Antibody Fv variants against a Shewanella nuclease

The target is a nuclease from Shewanella: MSDAVWYLYMIRCRQGQLYTGITTDIARRFKEHQTGGAKAAKYLKGKGPLKLCYQEQVGNHSAALKREIVVKKLNKNAKLALIQSDAS

The starting Fv, numbered sequentially along each chain: VH: EVQLVQSGAEVKKPGSSVKVSCKASGYTFTSYAISWVRQAPGQGLEWMGEIDPGTNEAYYAQKFQGRVTITADESTSTAYMELSSLRSEDTAVYYCARLGFRNPYVIDYWGQGTLVTVSS VL: NFMLTQPHSVSESPGKTVTISCTRSSGNIGSLSVQWYQQRPGSAPTTVIYRDDERPSGVPDRFSGSIDSSSNSASLTISGLKTEDEADYYCQSIDLDLRSIVFGGGTKLTVL

Backbone model:
Amino acid sequence: MSDAVWYLYMIRCRQGQLYTGITTDIARRFKEHQTGGAKAAKYLKGKGPLKLCYQEQVGNHSAALKREIVVKKLNKNAKLALIQSDAS
Amino acid sequence: EVQLVQSGAEVKKPGSSVKVSCKASGYTFTSYAISWVRQAPGQGLEWMGEIDPGTNEAYYAQKFQGRVTITADESTSTAYMELSSLRSEDTAVYYCARLGFRNPYVIDYWGQGTLVTVSS
Amino acid sequence: NFMLTQPHSVSESPGKTVTISCTRSSGNIGSLSVQWYQQRPGSAPTTVIYRDDERPSGVPDRFSGSIDSSSNSASLTISGLKTEDEADYYCQSIDLDLRSIVFGGGTKLTVL
């Protein structure tokens, strides 16, 4: 139960804006944002089409919250650089 | 030098099972999912399923649900795909393939392929 | 629960440009990344485009990818065609609901 694995993700909006979030279920959360209902982030409403452009596995909720803070503070160019990186 | 080295070709009879191995090297095995893709002679690529060796969770294409089992052994850095109740239409080259770390829907390395021939 | 449809074959002369299409039957192709794989005869596939339009290291810049939302399709474009580009090409996307990888049917590129 407390061992849920958390992910950080980014969504690109129609005009190129980047939204950062965390979740235990990326498929469910992205569909909630696409639908635009009560569960969708206010920032994303009306900014579709949306593209899921980044994800990373983080770990527990505390780690995900800390990672979210770090990523949200990045400027757009730094977020784009993160999106283009991969640990190969 | 990431490498995925698969077991050798097999000839099987209808109704039997085959288990193909995929030994990974050159990276942290538990950090990357392994996907299995097959290709019948003259045909396209067909995704069968994948395993996350870090969580030991496997996911299967609907077509193969109930006939395919995908496993991983961390101690040997080896993934396995077992297909049961073989039919002649299961004759194919079977590939293992590594999914990216931050791009887990992208295949970044492919094994050499294993030919499985099912004939009576 | 969708299909990716590619032309069965395309051909073009050396030095010219070819475009291979990949049309998604349902759902928005632009919502998730599209990859492209090259497979030469007798060989395993290799990745030539990922995340719609990005090239792995070592792939020449004459390979490019794009998305066309109006036709719900992705395209692989190869300019300055060389005989070594003769291969089968597969597009790939994701069905998030089924947590599955979906391949297109493949396109045989002939360089005449």

All structures and binding changes described here are computational predictions, not experimental observations.

1. The first candidate is heavy Y32F/light L32M. Heavy Tyr32, in CDR-H1, makes no steady contact, while light Leu32, in CDR-L1, rests against target Leu52 and hydrogen-bonds through its backbone to target Lys51. In this variant, predicted recognition is poorer, so the starting Fv remains the parent sequence. No reliable pose emerges to explain why such mild replacements cost anything.

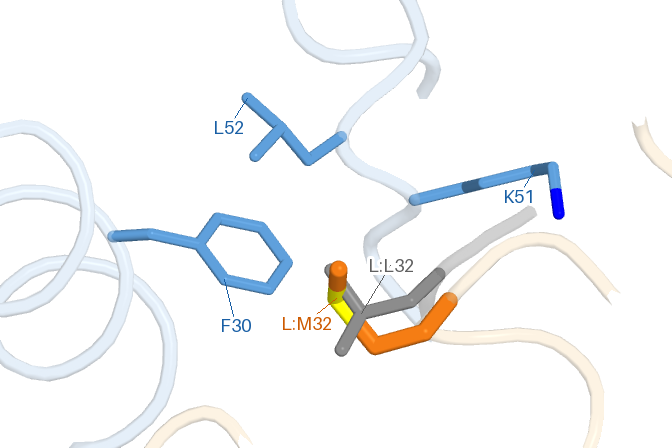
Light L32M near target Phe30, Lys51 and Leu52, with the old side chain gray, the new one orange and target residues blue. Only one of the repeated predictions is pictured each time, with dashes for its possible hydrogen bonds; only those that persist from model to model count as bonds in the text.

2. Heavy F101N/light Y50F changes a CDR-H3 phenylalanine that grazes target Asp86 and a framework tyrosine with no steady partner. The variant should bind about as well as the parent sequence, which is kept. Heavy Asn101 only brushes target Gln55 and Ala87. Heavy Tyr105 leaves target Gln55, but heavy Arg102 escapes the like charge of target Arg67, so the effects may cancel.

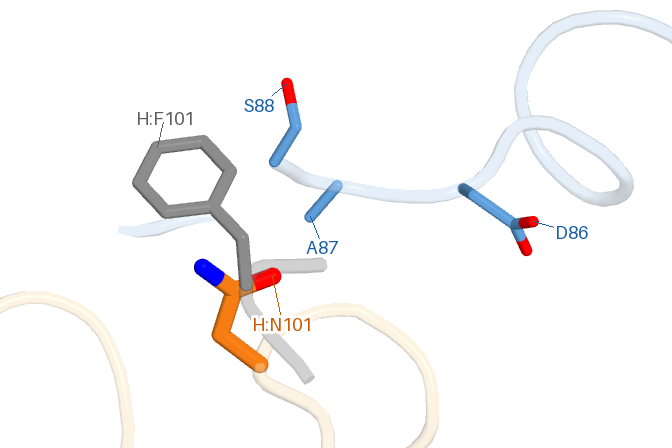
Heavy F101N beside target Asp86, Ala87 and Ser88.

3. Light R51Y/E54T alters CDR-L2, where Arg51 hydrogen-bonds to the backbone of target Ile83 and leans on target Gln84, which light Glu54 just reaches. Against the parent sequence, it likely loses heavily on binding and is dropped. The Fv cannot be placed reliably, perhaps because tyrosine cannot reproduce the arginine's hold on this helix end.

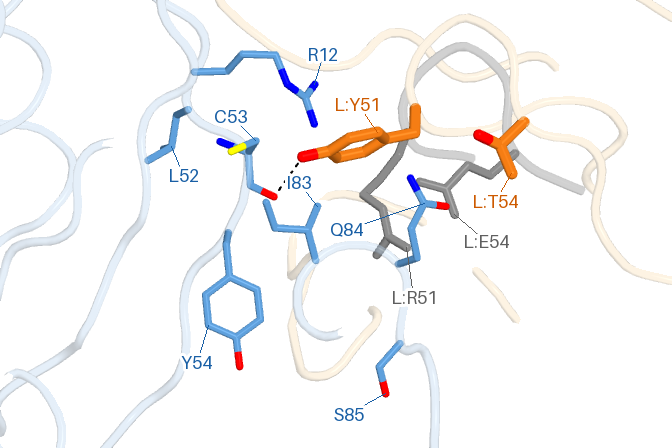
Light R51Y/E54T with target Tyr54, Ile83, Gln84 and their neighbours.

4. In heavy F101R/light G30V, both old residues are marginal: the phenylalanine skims target Asp86, and the glycine target Leu50 and Lys51. The pair makes for a better predicted binder and becomes the parent sequence. The backbone of heavy Arg101 hydrogen-bonds to target Asp86, light Val30 meets target Pro49, and light Ser31 gains a bond to the target Leu50 backbone. Either the nonpolar contact or the hydrogen bonding could be responsible.

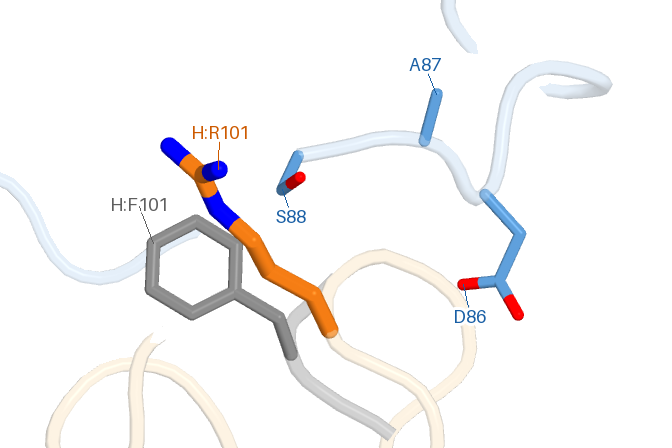
Heavy F101R alongside target Asp86, Ala87 and Ser88.

5. Light L32D/D97W replaces the leucine lying against target Leu52 and a CDR-L3 aspartate salt-bridged to target Lys31. With these replacements, the modelled interaction is severely undermined, and the parent sequence stands. There is no trustworthy pose, but a carboxylate should suit a leucine neighbour poorly, and the tryptophan may be too large.

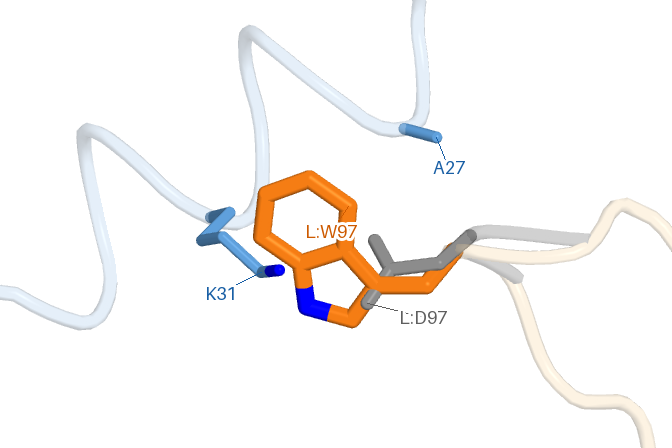
Light D97W, laid onto the parent's pose, near target Ala27 and Lys31.

6. Light D52Q/L96K changes the aspartate paired with target Lys51 and the leucine nestled among target Ala27, Phe30 and Leu52. This candidate is predicted to fall far short of the parent sequence and is set aside. Its placement is uncertain, though losing a salt bridge and pushing charge into a hydrophobic patch are both plausible penalties.

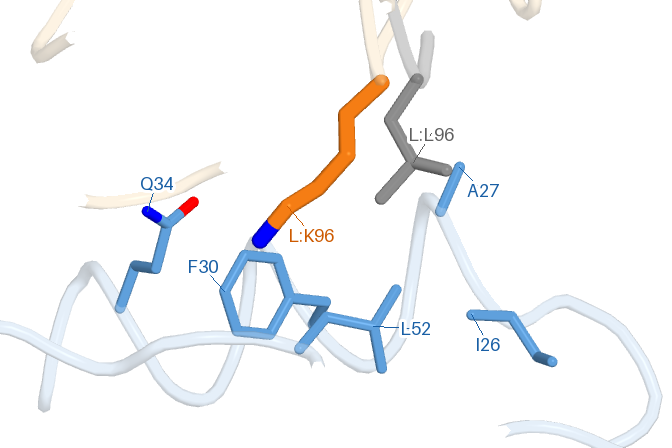
Light L96K, superposed on the parent's pose, with target Ala27, Phe30 and Leu52.

7. Heavy G100L/light D97S replaces a glycine that scarcely reaches target Asp86 and the aspartate bridging to target Lys31. Predicted recognition improves, and both replacements enter the parent sequence. Heavy Leu100 now lies against target Asp86, while light Ser97 merely grazes target Ala27. The salt bridge appears dispensable, and the added packing may account for the gain.

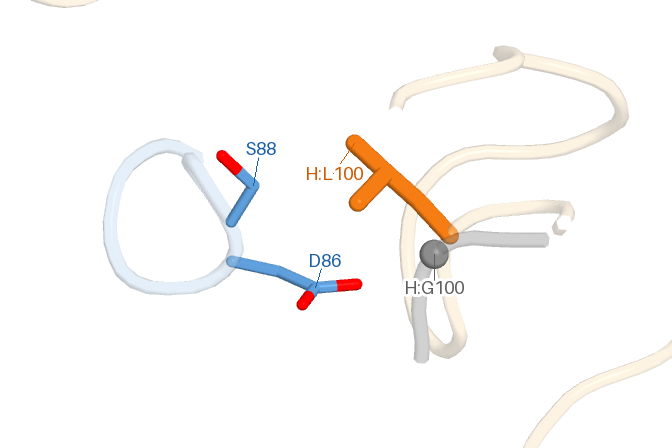
Heavy G100L next to target Asp86 and Ser88.

8. Light V30W/E54R exchanges the valine on target Pro49 and the glutamate at the edge of target Gln84. The variant should bind less tightly than the parent sequence and is not kept. Light Trp30 spreads over target Arg12, Pro49, Leu50 and Lys51, and light Arg54 stays peripheral. Light Ser31 loses its hydrogen bond to target Gln34, suggesting that the large ring shifts the loop.

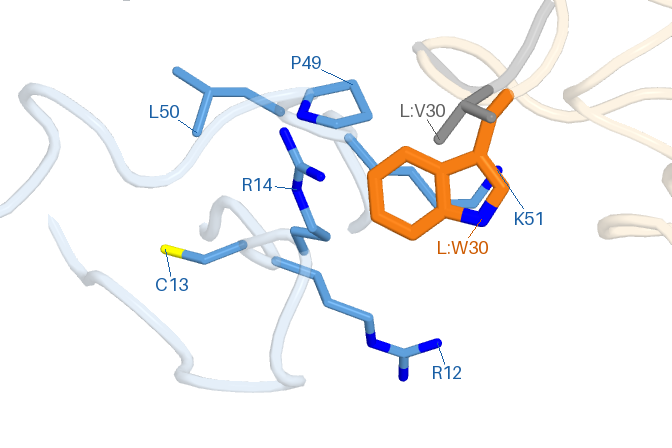
Light V30W among target Arg12, Pro49, Leu50 and Lys51.

9. Light V30Q/L32W alters the CDR-L1 side chains that cover target Pro49 and Leu52. It likely loses on binding by a wide margin, leaving the parent sequence in place. Without a dependable pose, I can only suspect that a polar amide and a bulky indole fit these small nonpolar surfaces badly.

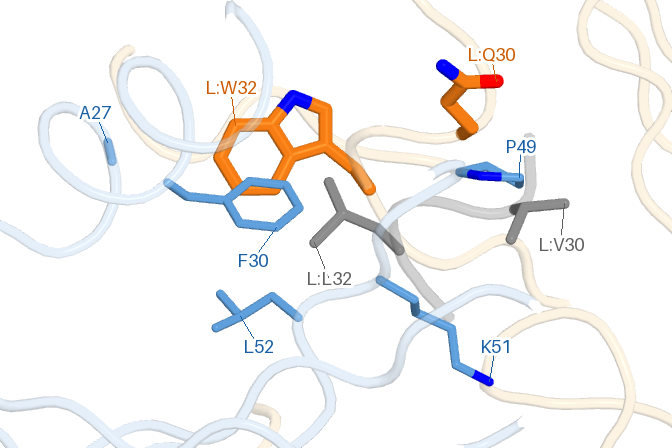
Light V30Q/L32W with target Phe30, Pro49, Lys51 and Leu52.

10. Light L32M/Y50K replaces the leucine on target Leu52 and the framework tyrosine, which by now touches target Ala87. This makes for a better computed binder and is carried forward. Light Met32 keeps the leucine's contact, light Lys50 forms a salt bridge with target Asp86, and light Arg51 bonds to the target Gln84 backbone. These gains probably outweigh heavy Arg102 releasing target Ser85 and Asp86. The methionine, part of a losing pair in candidate 1, seems acceptable in this setting.

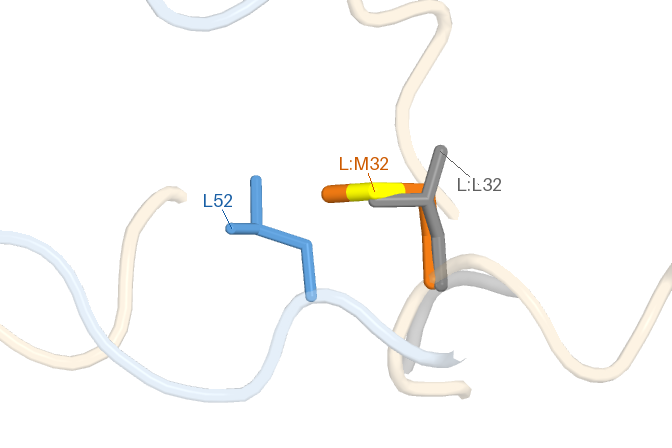
Light L32M beside target Leu52.

11. Next is heavy R102I/light S31V. The arginine lies along target Tyr54, hydrogen-bonds to it and pairs backbones with target Gln55; the serine touches target Phe30 and pairs backbones with target Leu52. The predicted interaction is weakened, so the parent sequence stays. Light Val31 preserves the serine's contacts, whereas heavy Ile102 touches target Tyr54 and Ala87 without the hydrogen bonds, making it the likelier cause.

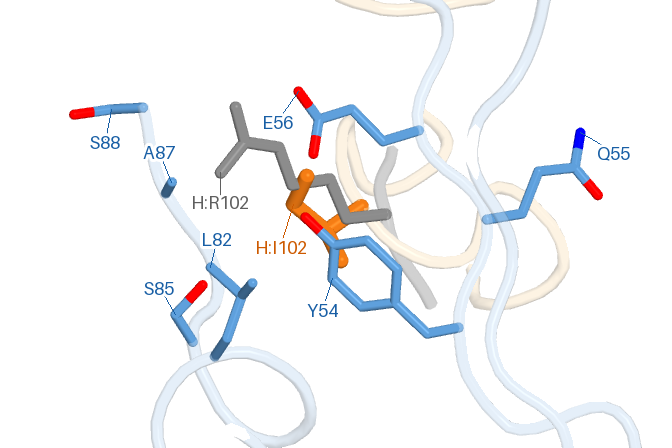
Heavy R102I near target Tyr54, Gln55 and Ala87.

12. Heavy Y32W/light S31L enlarges the tyrosine, now resting on target Ala87, and the serine beside target Phe30 and Leu52. This Fv is expected to underperform the parent sequence badly and is discarded. No convincing complex is modelled. Extra bulk might disrupt the CDR-L1 backbone pairing, though the tryptophan could also be to blame.

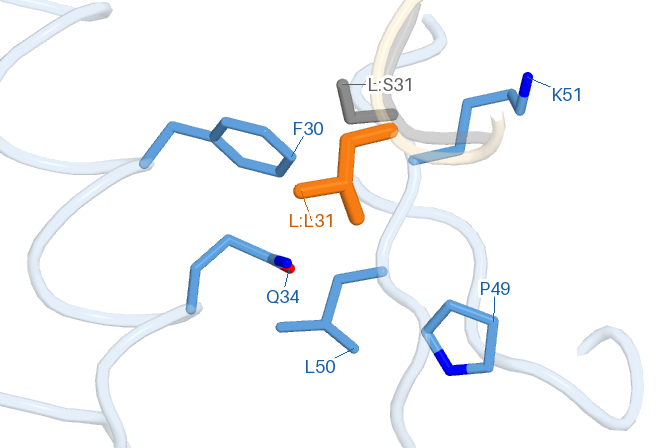
Light S31L with target Phe30, Gln34 and Lys51.

13. Light M32V/D52Q changes the methionine on target Leu52 and the aspartate bridging to target Lys51. Predicted recognition is far poorer, and neither replacement is kept. The Fv adopts a different pose in which neither new residue has a steady contact. Both candidates carrying light D52Q fare very badly, which implicates the salt bridge without isolating it.

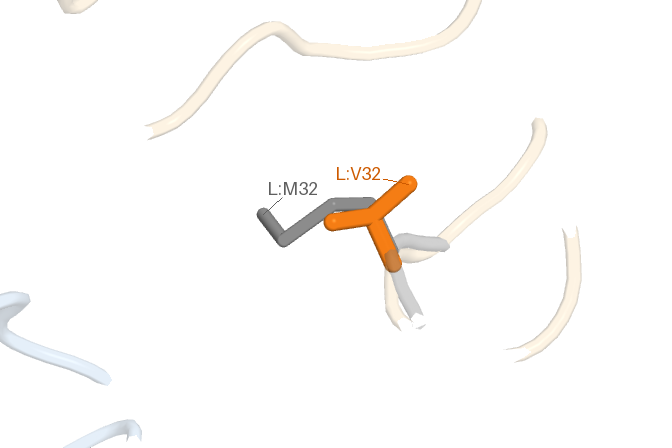
Light M32V, with the parent laid onto the candidate's pose and no target residue near enough to draw.

14. Heavy P104R/light V30G removes the proline against target Gln55 and the valine against target Pro49. The variant should bind more weakly than the parent sequence, which is retained. Heavy Arg104 finds no stable partner, and light Gly30 only skims target Leu50 and Lys51, so lost packing at either site could explain it.

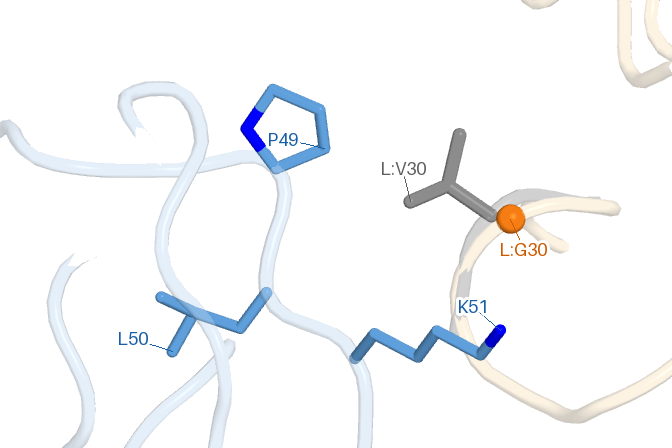
Light V30G beside target Pro49, Leu50 and Lys51.

15. Heavy Y32F/light E54Y replaces the tyrosine on target Ala87 and the glutamate brushing target Gln84. It likely comes out about level on binding, and the parent sequence is unchanged. Heavy Phe32 settles against target Ser88 and light Tyr54 makes no lasting contact, suggesting that neither the old hydroxyl nor the charge contributes much.

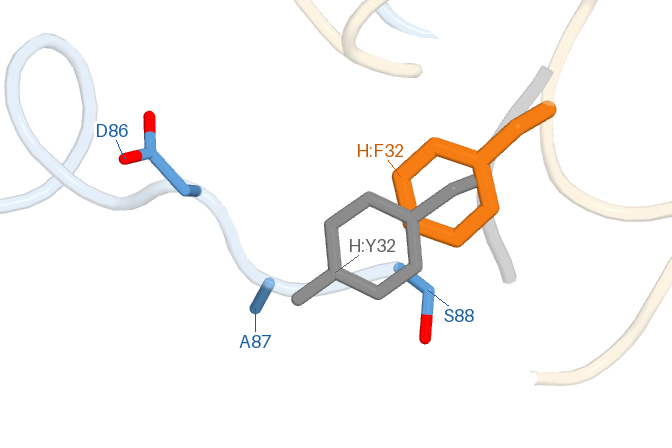
Heavy Y32F near target Asp86, Ala87 and Ser88.

16. Light S31A/R51I changes the serine at target Phe30 and Leu52, and the arginine that now holds target Gln84 and forms a salt bridge with target Asp86. The result is a worse predicted binder, which is dropped. Light Ala31 retains the serine's contacts while light Ile51 loses the arginine's, pointing to the latter replacement.

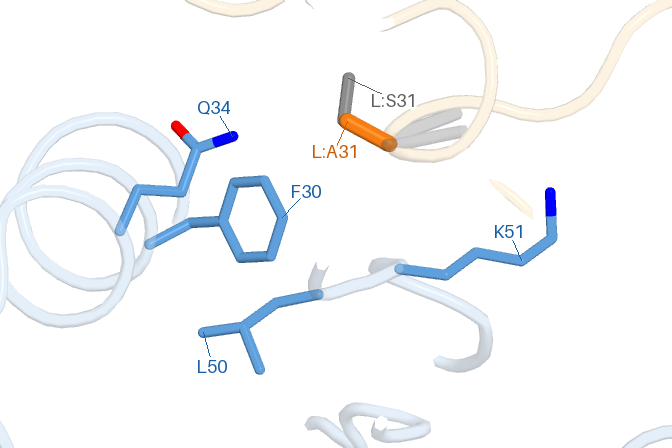
Light S31A with target Phe30, Gln34, Leu50 and Lys51.

17. Heavy R102I/light S33Y replaces the arginine bonded to target Tyr54 and Gln55 and a serine just within reach of target Lys51. The modelled interaction is undermined, and the parent sequence holds. Light Tyr33 contacts target Lys51 and Cys53, and heavy Ile102 keeps the backbone pairing this time. As in candidate 11, however, the hydrogen bond to target Tyr54 is gone, which may matter more than the added packing.

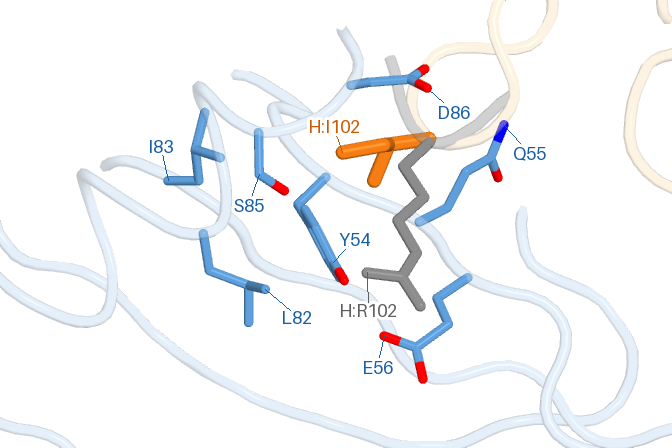
Heavy R102I among target Tyr54, Gln55, Ser85 and Asp86.

18. Heavy L100G/light K50Y restores starting residues in place of the leucine touching target Asp86 and the lysine salt-bridged to it. This candidate is predicted to underperform the parent sequence and is not adopted. Heavy Gly100 hardly reaches that aspartate, and light Tyr50 has no steady partner. Heavy Arg102 returns to target Ser85 and Asp86, apparently without making up the loss.

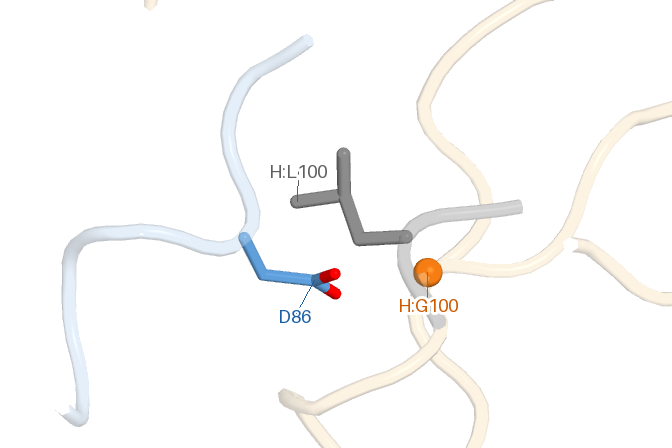
Heavy L100G next to target Asp86.

The best design overall is candidate 10, which carries heavy G100L/F101R and light G30V/L32M/Y50K/D97S and is predicted to bind far better than the start: VH: EVQLVQSGAEVKKPGSSVKVSCKASGYTFTSYAISWVRQAPGQGLEWMGEIDPGTNEAYYAQKFQGRVTITADESTSTAYMELSSLRSEDTAVYYCARLLRRNPYVIDYWGQGTLVTVSS VL: NFMLTQPHSVSESPGKTVTISCTRSSGNIVSMSVQWYQQRPGSAPTTVIKRDDERPSGVPDRFSGSIDSSSNSASLTISGLKTEDEADYYCQSIDLSLRSIVFGGGTKLTVL

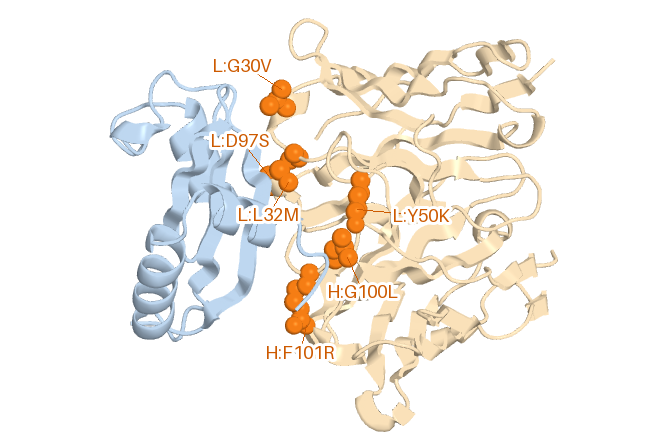
The final complex, with the target pale blue, the Fv pale orange and side chains that differ from the start as orange spheres.

The predictions favor a light chain that matches the target's charges: Asp52 facing target Lys51, and Lys50 and Arg51 facing target Asp86, with the arginine also holding the target Gln84 backbone. They also favor moderately sized nonpolar side chains, with light Val30 on target Pro49, leucine or methionine at light 32 on target Leu52, and light Leu96 among target Ala27, Phe30 and Leu52. Light 31 seems best kept small, where its backbone pairs with the target strand.

On the heavy chain, the preferred arrangement has Arg102 bonded to target Tyr54, Leu100 on target Asp86 and Pro104 on target Gln55. Heavy Asn103, never varied, bonds to the backbones of target Ile83 and Ser85. Heavy 32 can accommodate phenylalanine in the final setting, and light 97 need not be acidic.

Since the replacements all came in pairs, these individual assignments are inferences. With that caution, the predictions argue against neutralizing light 51 or 52, putting charge at light 32 or 96, crowding light 30 to 32 with bulky side chains, or trading heavy Arg102 for isoleucine.